# Substitutions in a nanobody against a bacterial PepSY domain

The target, from a bacterial PepSY domain-containing protein: MKITTSIFIGFMLFASQAVALSKSDVRKIIKEAYPGARISEVEKETYKGEKIYEVDFRHDGNRLEAIIGLDGSIIKVDIDD

The starting binder, a nanobody (VHH): QVQLQESGGGSVQAGGSLRLSCVASGSSRPLLVMDWYRQAPGKQRELVAGILSFGLTNYGDFVKGRFTISRDNAKNTVYLQMDSLKPEDTAVYYCAAAGPVRSPGSYDYWGHGTQVTVSS

Structure prediction before any mutation:
Amino acid sequence: MKITTSIFIGFMLFASQAVALSKSDVRKIIKEAYPGARISEVEKETYKGEKIYEVDFRHDGNRLEAIIGLDGSIIKVDIDD
Amino acid sequence: QVQLQESGGGSVQAGGSLRLSCVASGSSRPLLVMDWYRQAPGKQRELVAGILSFGLTNYGDFVKGRFTISRDNAKNTVYLQMDSLKPEDTAVYYCAAAGPVRSPGSYDYWGHGTQVTVSS
């Protein structure tokens, strides 16, 4: 259960009793957004008070880190060097 | 450019059923997210159901098993089967779609909506 009710989108994505987003689902999302990605780690974490997935992967010669919300949104992607 | 067009709305008596469809045109690939929202007059828009391109689904709490979302990726179409309809389900139903990179709860595209009216 989540997070601020004032972020109904977040809570409905989070609060529709949480999309049961698995690590396998998260890998599918990353590979859809970044074809050819080589995923090294998927961890469930807390980001700004909300549960999310953190994904470490390589794509096009870069080491990248993505934050994925429980609704499957890729919220942020950083170069992770 | 992607456009979403809803269909299947109409009037039905309480206890009845309707099936909504939403076709996405202008995209050569299935969109990651295709969701249904609804909005009744004077109320905030609320999530009815969502489905990801690989089939994972979620539902608003008020649905309580009465609605079923599905999609046909070959047709870029999402469906909402609505059973056991109640007058409280009366609203405009909107299709919303997005790719993977987005803010939580945001959508890249919205349809124009289809009216569902449930009378007692």
């Amino acid at each position: 259960m989540k997070i601020t009710t004032s972020i109904f989108i977040g809570f409905m994505l989070f609060a529709s009793q949480a999309v049961a987003l698995s690590k396998s689902d998260v890998r599918k999302i990353i590979k859809e957004a970044y074809p050819g990605a080589r995923i090294s780690e998927v961890e469930k974490e807390t980001y700004k008070g909300e549960k999310i997935y953190e994904v470490d992967f390589r794509h096009d010669g870069n080491r990248l880190e993505a934050i994925i919300g429980l609704d499957g949104s890729i919220i942020k992607v950083d170069i992770d060097d | 450019q992607v456009q979403l067009q809803e269909s299947g709305g109409g009037s039905v008596q309480a206890g009845g059923s309707l099936r909504l469809s939403c076709v996405a045109s202008g995209s050569s690939r299935p969109l990651l997210v295709m969701d249904w929202y609804r909005q009744a007059p004077g109320k905030q828009r609320e999530l009815v159901a969502g489905i990801l391109s690989f089939g994972l689904t979620n539902y608003g709490d008020f649905v309580k098993g009465r609605f079923t979302i599905s999609r046909d990726n070959a047709k870029n179409t999402v469906y909402l089967q609505m059973d056991s309809l109640k007058p409280e389900d009366t609203a405009v139903y909107y299709c919303a779609a997005a790719g993977p990179v987005r803010s939580p709860g945001s959508y890249d595209y919205w349809g124009h909506g289809t009216q569902v009216t449930v009378s007692s």

The site spans helical, strand and loop segments of the target. The binder's CDR1 and CDR2 meet a helical face bearing target Ile29 and Glu32, while CDR3 runs along target residues 71 to 75. Numbering is sequential along each chain, not by an antibody scheme.

All structures here are models, and every effect on binding is computed from them rather than measured. Each variant is made from the current lead, initially the starting binder, and replaces it only if predicted to bind better.

## CDR2 and the neighbouring loops

A colleague thinks Tyr59Phe binds the target more poorly than the current lead. Is that so?

Prediction: No, binding is comparable. The pose shifts, but neither ring at this CDR2 position makes steady contact with the target, so the hydroxyl seems dispensable.

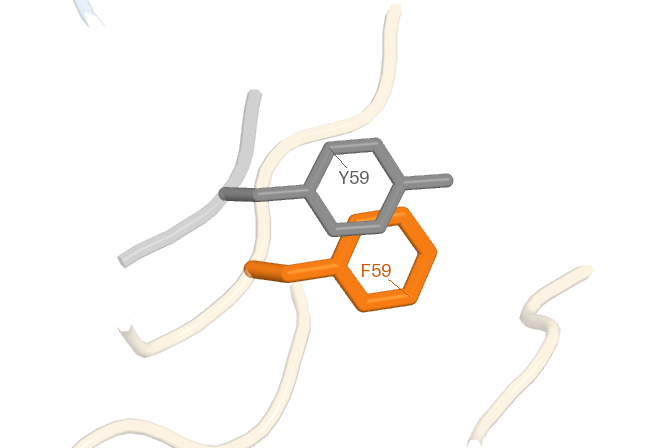
Tyr59Phe, with the old side chain gray and the new one orange; target residues, blue in these close-ups, are too distant to appear. Here and below, any dashes link polar atoms that lie close in one sampled model; the text counts only contacts that most of the models share.

Following Leu56Met/Arg102Leu/Gly105Trp, how does the binder compare with the current lead?

Prediction: It binds worse. In the lead, Leu56 rests against target Val19 and Leu21, Arg102 forms a salt bridge with target Asp71, and the Gly105 backbone hydrogen-bonds to that same aspartate. The variant cannot be placed reliably, and no single substitution can be blamed.

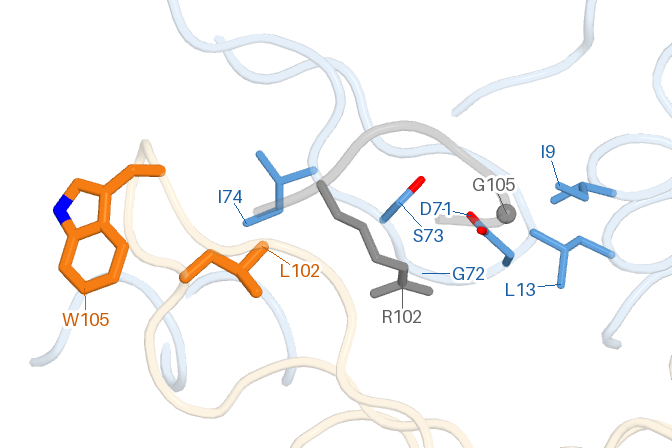
Arg102Leu and Gly105Trp laid onto the earlier pose, near target Asp71, Ser73 and Ile74.

Would Val101Ala outcompete the current lead for the target?

Prediction: No, it would plausibly lose. Val101 in CDR3 lies against target Ile74, whereas the variant finds no dependable pose. Trimming valine to a methyl group probably sacrifices useful hydrophobic contact.

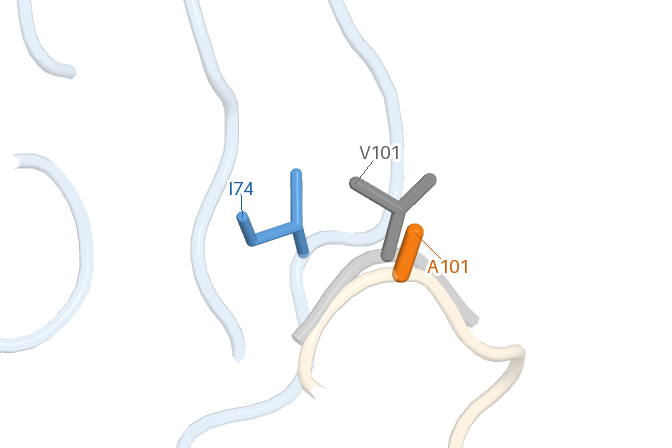
Val101Ala beside target Ile74.

Is Pro104His harmful or helpful to the complex?

Prediction: Neither; it is roughly neutral. Pro104 touches target Ile75. In a shifted pose, histidine keeps that contact, reaches target Gly69 and hydrogen-bonds to target Asp71 and Ser73. These bonds may only repay the cost of taking polar groups out of water.

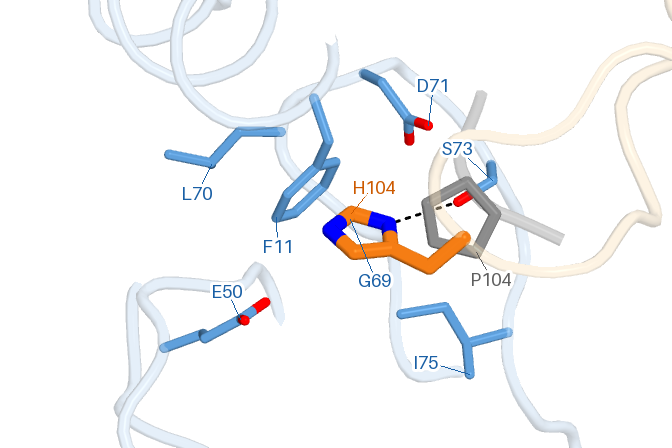
Pro104His among target Gly69, Asp71, Ser73 and Ile75.

Does Leu32Gln/Asn58Ile/Val101Lys compromise recognition of the target?

Prediction: Yes, recognition is compromised. The lead's Leu32, Asn58 and Val101 touch target Ile29, Val19 and Ile74, respectively; the variant's placement is uncertain. Putting polar or charged groups against the isoleucines could be costly, though the substitutions are not tested separately.

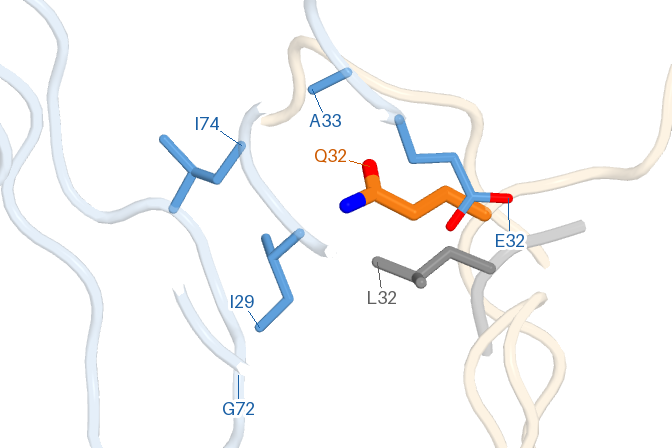
Leu32Gln near target Ile29, Glu32 and Ala33.

## CDR3 along the target strand

Does Pro100Gly disrupt association with the target?

Prediction: Yes, association is disrupted. Pro100 nestles against target Ala33 and Ile74 and forms a backbone hydrogen bond with the latter. Glycine yields no trustworthy pose, perhaps because it removes both the ring's contact surface and its restraint on the loop.

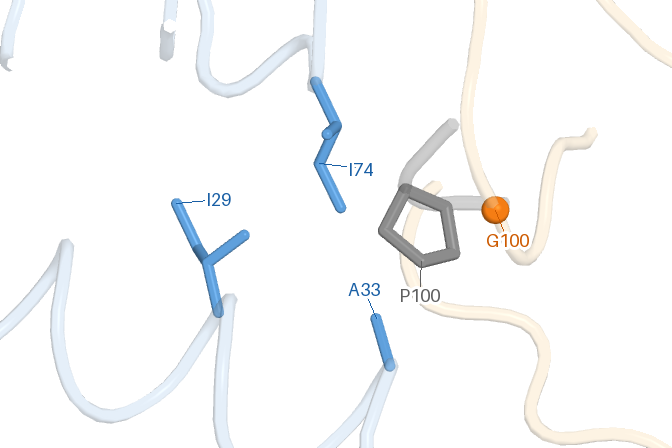
Pro100Gly near target Ile29, Ala33 and Ile74.

Is a colleague justified in expecting Gly105Tyr to bind more poorly than the current lead?

Prediction: Yes, it binds more poorly. Gly105 meets target Asp71 through its backbone, and with tyrosine the model settles on no clear arrangement. A side chain may crowd this close approach or disfavor a bend that glycine allows.

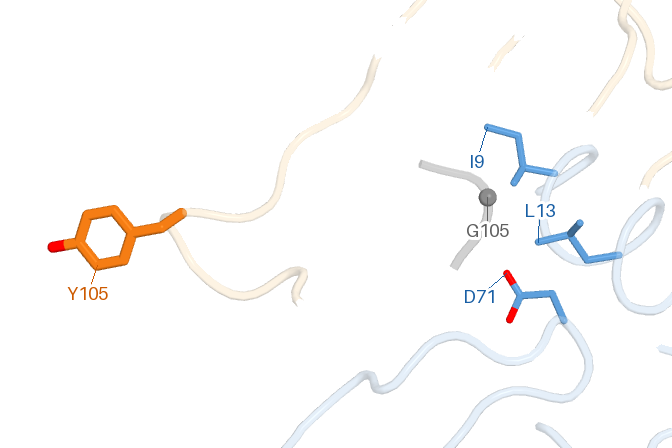
Gly105Tyr laid onto the earlier pose, near target Ile9, Leu13 and Asp71.

How does binding after Leu31Pro/Gly99Leu/Arg102Tyr compare with the current lead's?

Prediction: It is worse, with no reliable docking. Leu31 and Gly99 have no steady target contacts, while Arg102 engages target Asp71, Ser73 and Ile74. Losing arginine is a plausible cause, but the other substitutions could distort their loops.

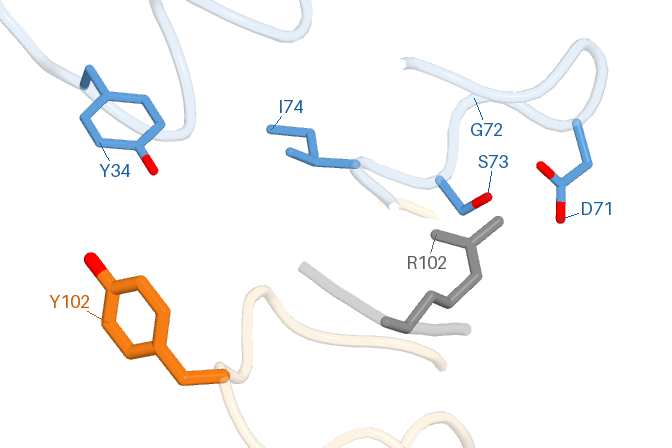
Arg102Tyr laid onto the earlier pose, near target Tyr34, Asp71, Ser73 and Ile74.

Would Arg102Pro beat the current lead in competition for the target?

Prediction: No, it would probably lose. Arg102 bonds to both the side chain and backbone of target Asp71 and pairs its own backbone with target Ile74. Proline lacks the charged group and the backbone NH, and either loss might explain why no convincing complex emerges.

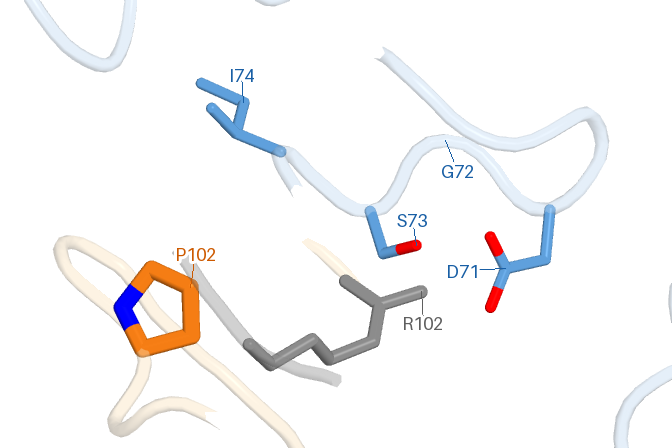
Arg102Pro laid onto the earlier pose, beside target Asp71, Gly72, Ser73 and Ile74.

Does Gly105Val help or harm the complex?

Prediction: It harms it. The lead's backbone bond to target Asp71 gives way to a poorly defined pose. Since valine does worse as well as tyrosine, even a modest side chain seems unwelcome here.

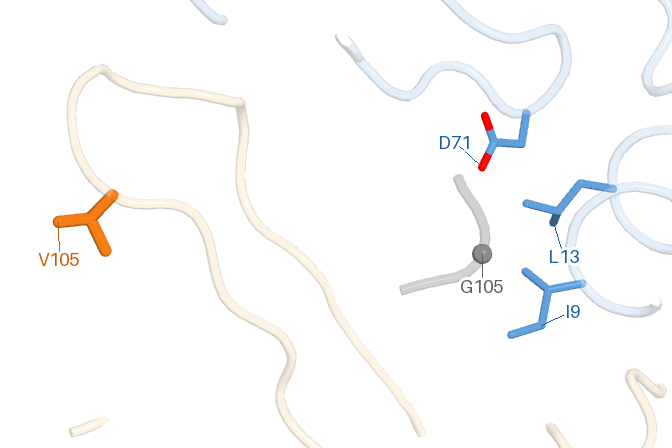
Gly105Val laid onto the earlier pose, near target Ile9, Leu13 and Asp71.

## The helical face and the strand beside it

Is recognition of the target compromised by Leu32Phe?

Prediction: No, recognition improves. Leu32 in CDR1 touches target Ile29; phenylalanine also covers target Glu32. The pose shifts, separating Leu56 from target Val19, Pro100's packing from target Ile74, and Arg102 from the backbone of target Asp71. Better coverage of the helix apparently outweighs these losses, and this variant becomes the current lead.

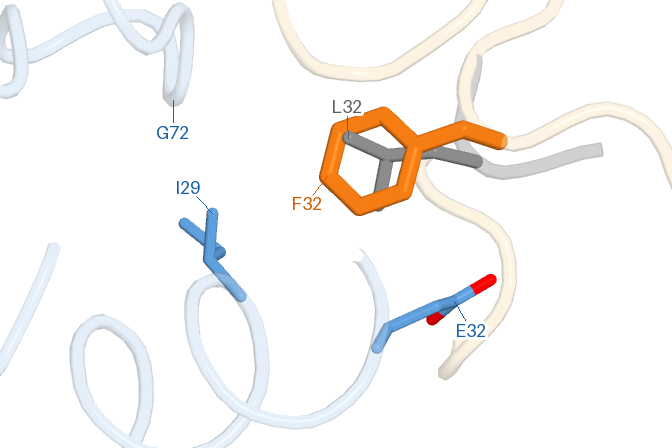
Leu32Phe with target Ile29, Glu32 and Gly72.

In this new background, does Tyr59Phe disrupt association?

Prediction: No, association is essentially unaffected. The pose moves, but position 59 still has no lasting target contact with either residue.

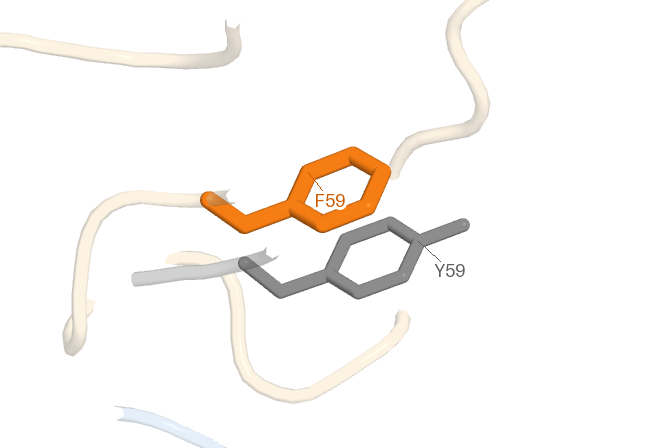
Tyr59Phe, with no target residue near enough to draw.

A colleague suspects that Ser28Thr/Ser103Pro/Pro104Tyr binds more poorly than the current lead. Does it?

Prediction: No, binding is comparable. Positions 28 and 103 make no steady contact before or after. Tyr104 keeps proline's contact with target Ile75 and adds target Gly69 and Asp71, while in the shifted pose Arg102 regains its bond to that aspartate's backbone. The contacts do not explain the lack of gain, and these substitutions are not kept.

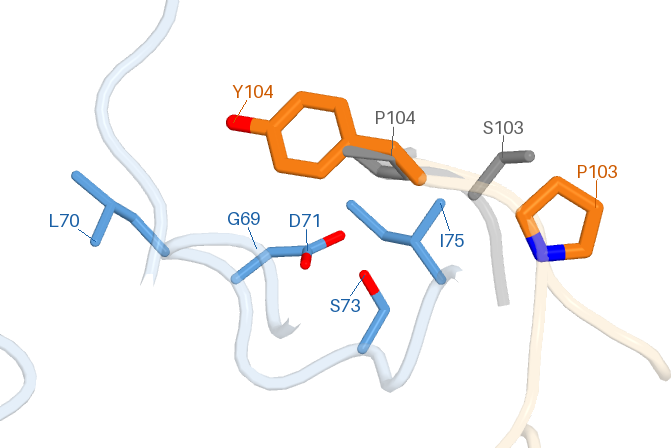
Pro104Tyr and Ser103Pro, with the old binder laid onto the new pose, near target Gly69, Asp71 and Ile75.

After Phe32Trp, how does the binder compare with the current lead?

Prediction: It binds worse. Tryptophan extends the contact from target Ile29 and Glu32 to Ala33, but the binder moves. Ser53 loses its hydrogen bond to target Glu32, Phe54 trades target Asp25 for Glu32, and Pro100 leaves target Ala33. Although Asp61 now reaches target Gln17, the larger ring seems to displace useful contacts.

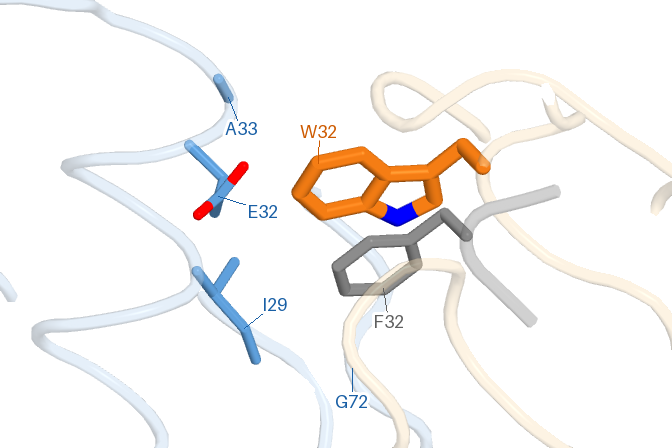
Phe32Trp against target Ile29, Glu32 and Ala33.

Would Leu52Phe/Ser103Pro/Pro104Tyr outcompete the current lead?

Prediction: Yes, plausibly it would. Leu52 only grazes target Ile29 and Asp71, whereas Phe52 sits against target Gly72, whose lack of a side chain may suit a flat ring. Pro103 brushes target Ser73, and Tyr104 spreads from target Ile75 to Met12, Gly69 and Asp71. As the pose shifts, Phe54 leaves target Asp25 and Arg102 loses its salt bridge.

The same CDR3 pair was neutral alongside Ser28Thr, which hints at a role for Phe52 without isolating it. All three substitutions enter the current lead.

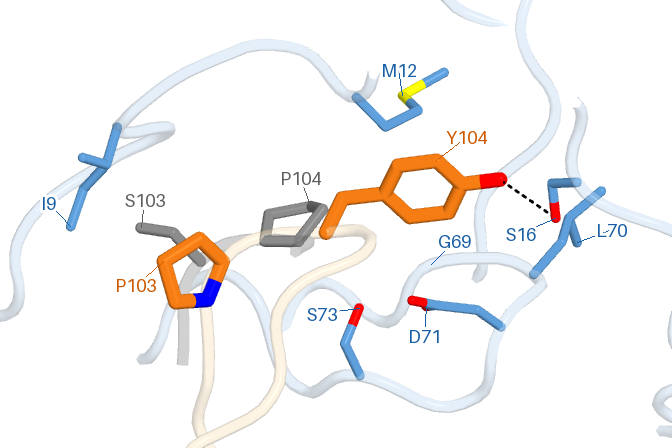
Pro104Tyr and Ser103Pro near target Met12, Gly69, Asp71 and Ser73.

Is Pro100Ile helpful or harmful to the complex?

Prediction: It is severely harmful. Pro100 contacts target Ala33 and pairs its backbone with target Ile74; with isoleucine, no credible pose is found. As both glycine and a larger hydrophobic residue do worse, proline's particular shape and rigidity probably matter.

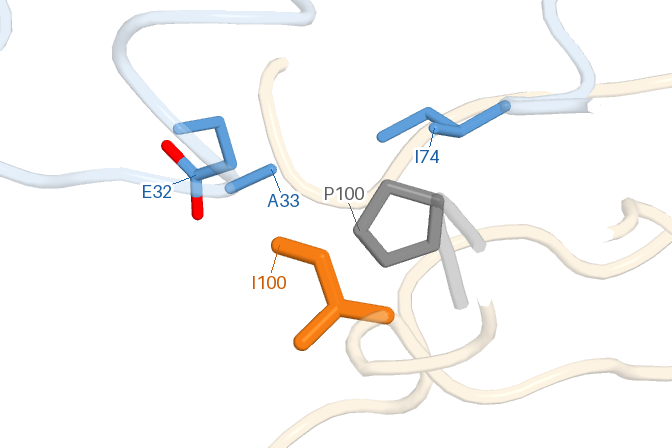
Pro100Ile near target Glu32, Ala33 and Ile74.

Does Tyr59Phe compromise recognition when added to this lead?

Prediction: No, recognition is about the same. Despite another shift in pose, neither side chain engages the target steadily, and tyrosine stays.

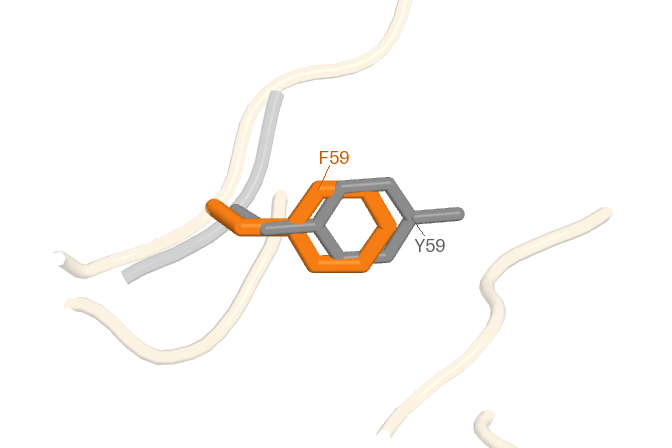
Tyr59Phe, with no target residue within drawing range.

Does Phe32Ile disrupt the binder's association with the target?

Prediction: No, association is promoted. Isoleucine retains the contacts with target Ile29 and Glu32. Pro30 now reaches target Glu32, and Phe54 regains target Asp25 as Leu56 lets go of it. The compact side chain may let neighbouring residues settle against the helix. This variant becomes the current lead.

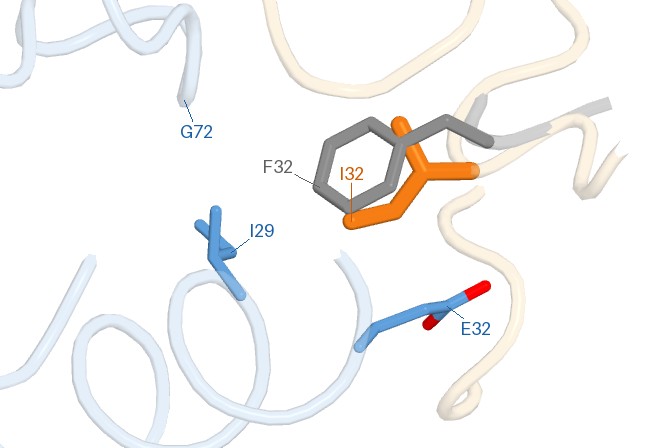
Phe32Ile with target Ile29, Glu32 and Gly72.

## The assembled interface

The best design carries Leu32Ile/Leu52Phe/Ser103Pro/Pro104Tyr. It is predicted to bind far better than the starting binder, with moderate confidence in the modelled interface.

Its sequence: QVQLQESGGGSVQAGGSLRLSCVASGSSRPLIVMDWYRQAPGKQRELVAGIFSFGLTNYGDFVKGRFTISRDNAKNTVYLQMDSLKPEDTAVYYCAAAGPVRPYGSYDYWGHGTQVTVSS

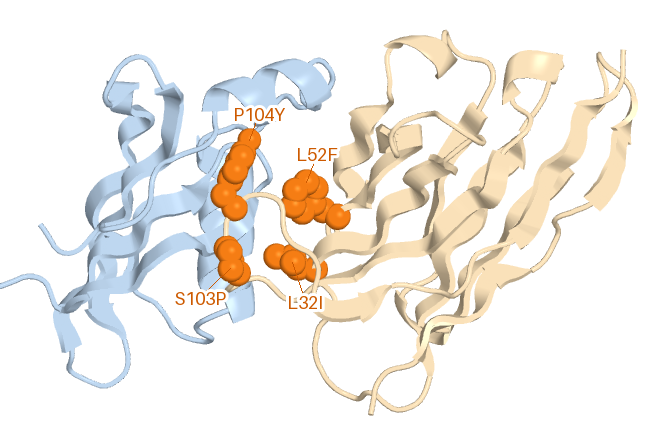
The whole final complex, with the target pale blue, the binder pale orange and side chains that differ from the start as orange spheres.

## What this target wants from a binder

Along the target strand, the predictions favor a CDR3 that keeps its backbone hydrogen bonds to target Ile74 and Asp71. That means rigid Pro100, hydrophobic Val101, Arg102 and side-chain-free Gly105. Every variant altering one of these fares worse, although arginine's salt bridge itself appears dispensable. Position 104 accepts larger rings, and tyrosine there is favored in combination with Phe52 and Pro103.

On the helix, the predictions favor a hydrophobic residue at binder position 32, covering target Ile29 and Glu32: phenylalanine improves on leucine, and isoleucine on phenylalanine in the later background. Nearby, Ser53 supplies a hydrogen bond to target Glu32 and Phe54 covers target Asp25, Lys28 and Ile29, though neither is varied.

The models argue against tryptophan at 32, replacing Pro100, shrinking Val101, proline at 102 and side chains at 105. They give no reason to change Tyr59, and added contacts alone do not guarantee better predicted binding.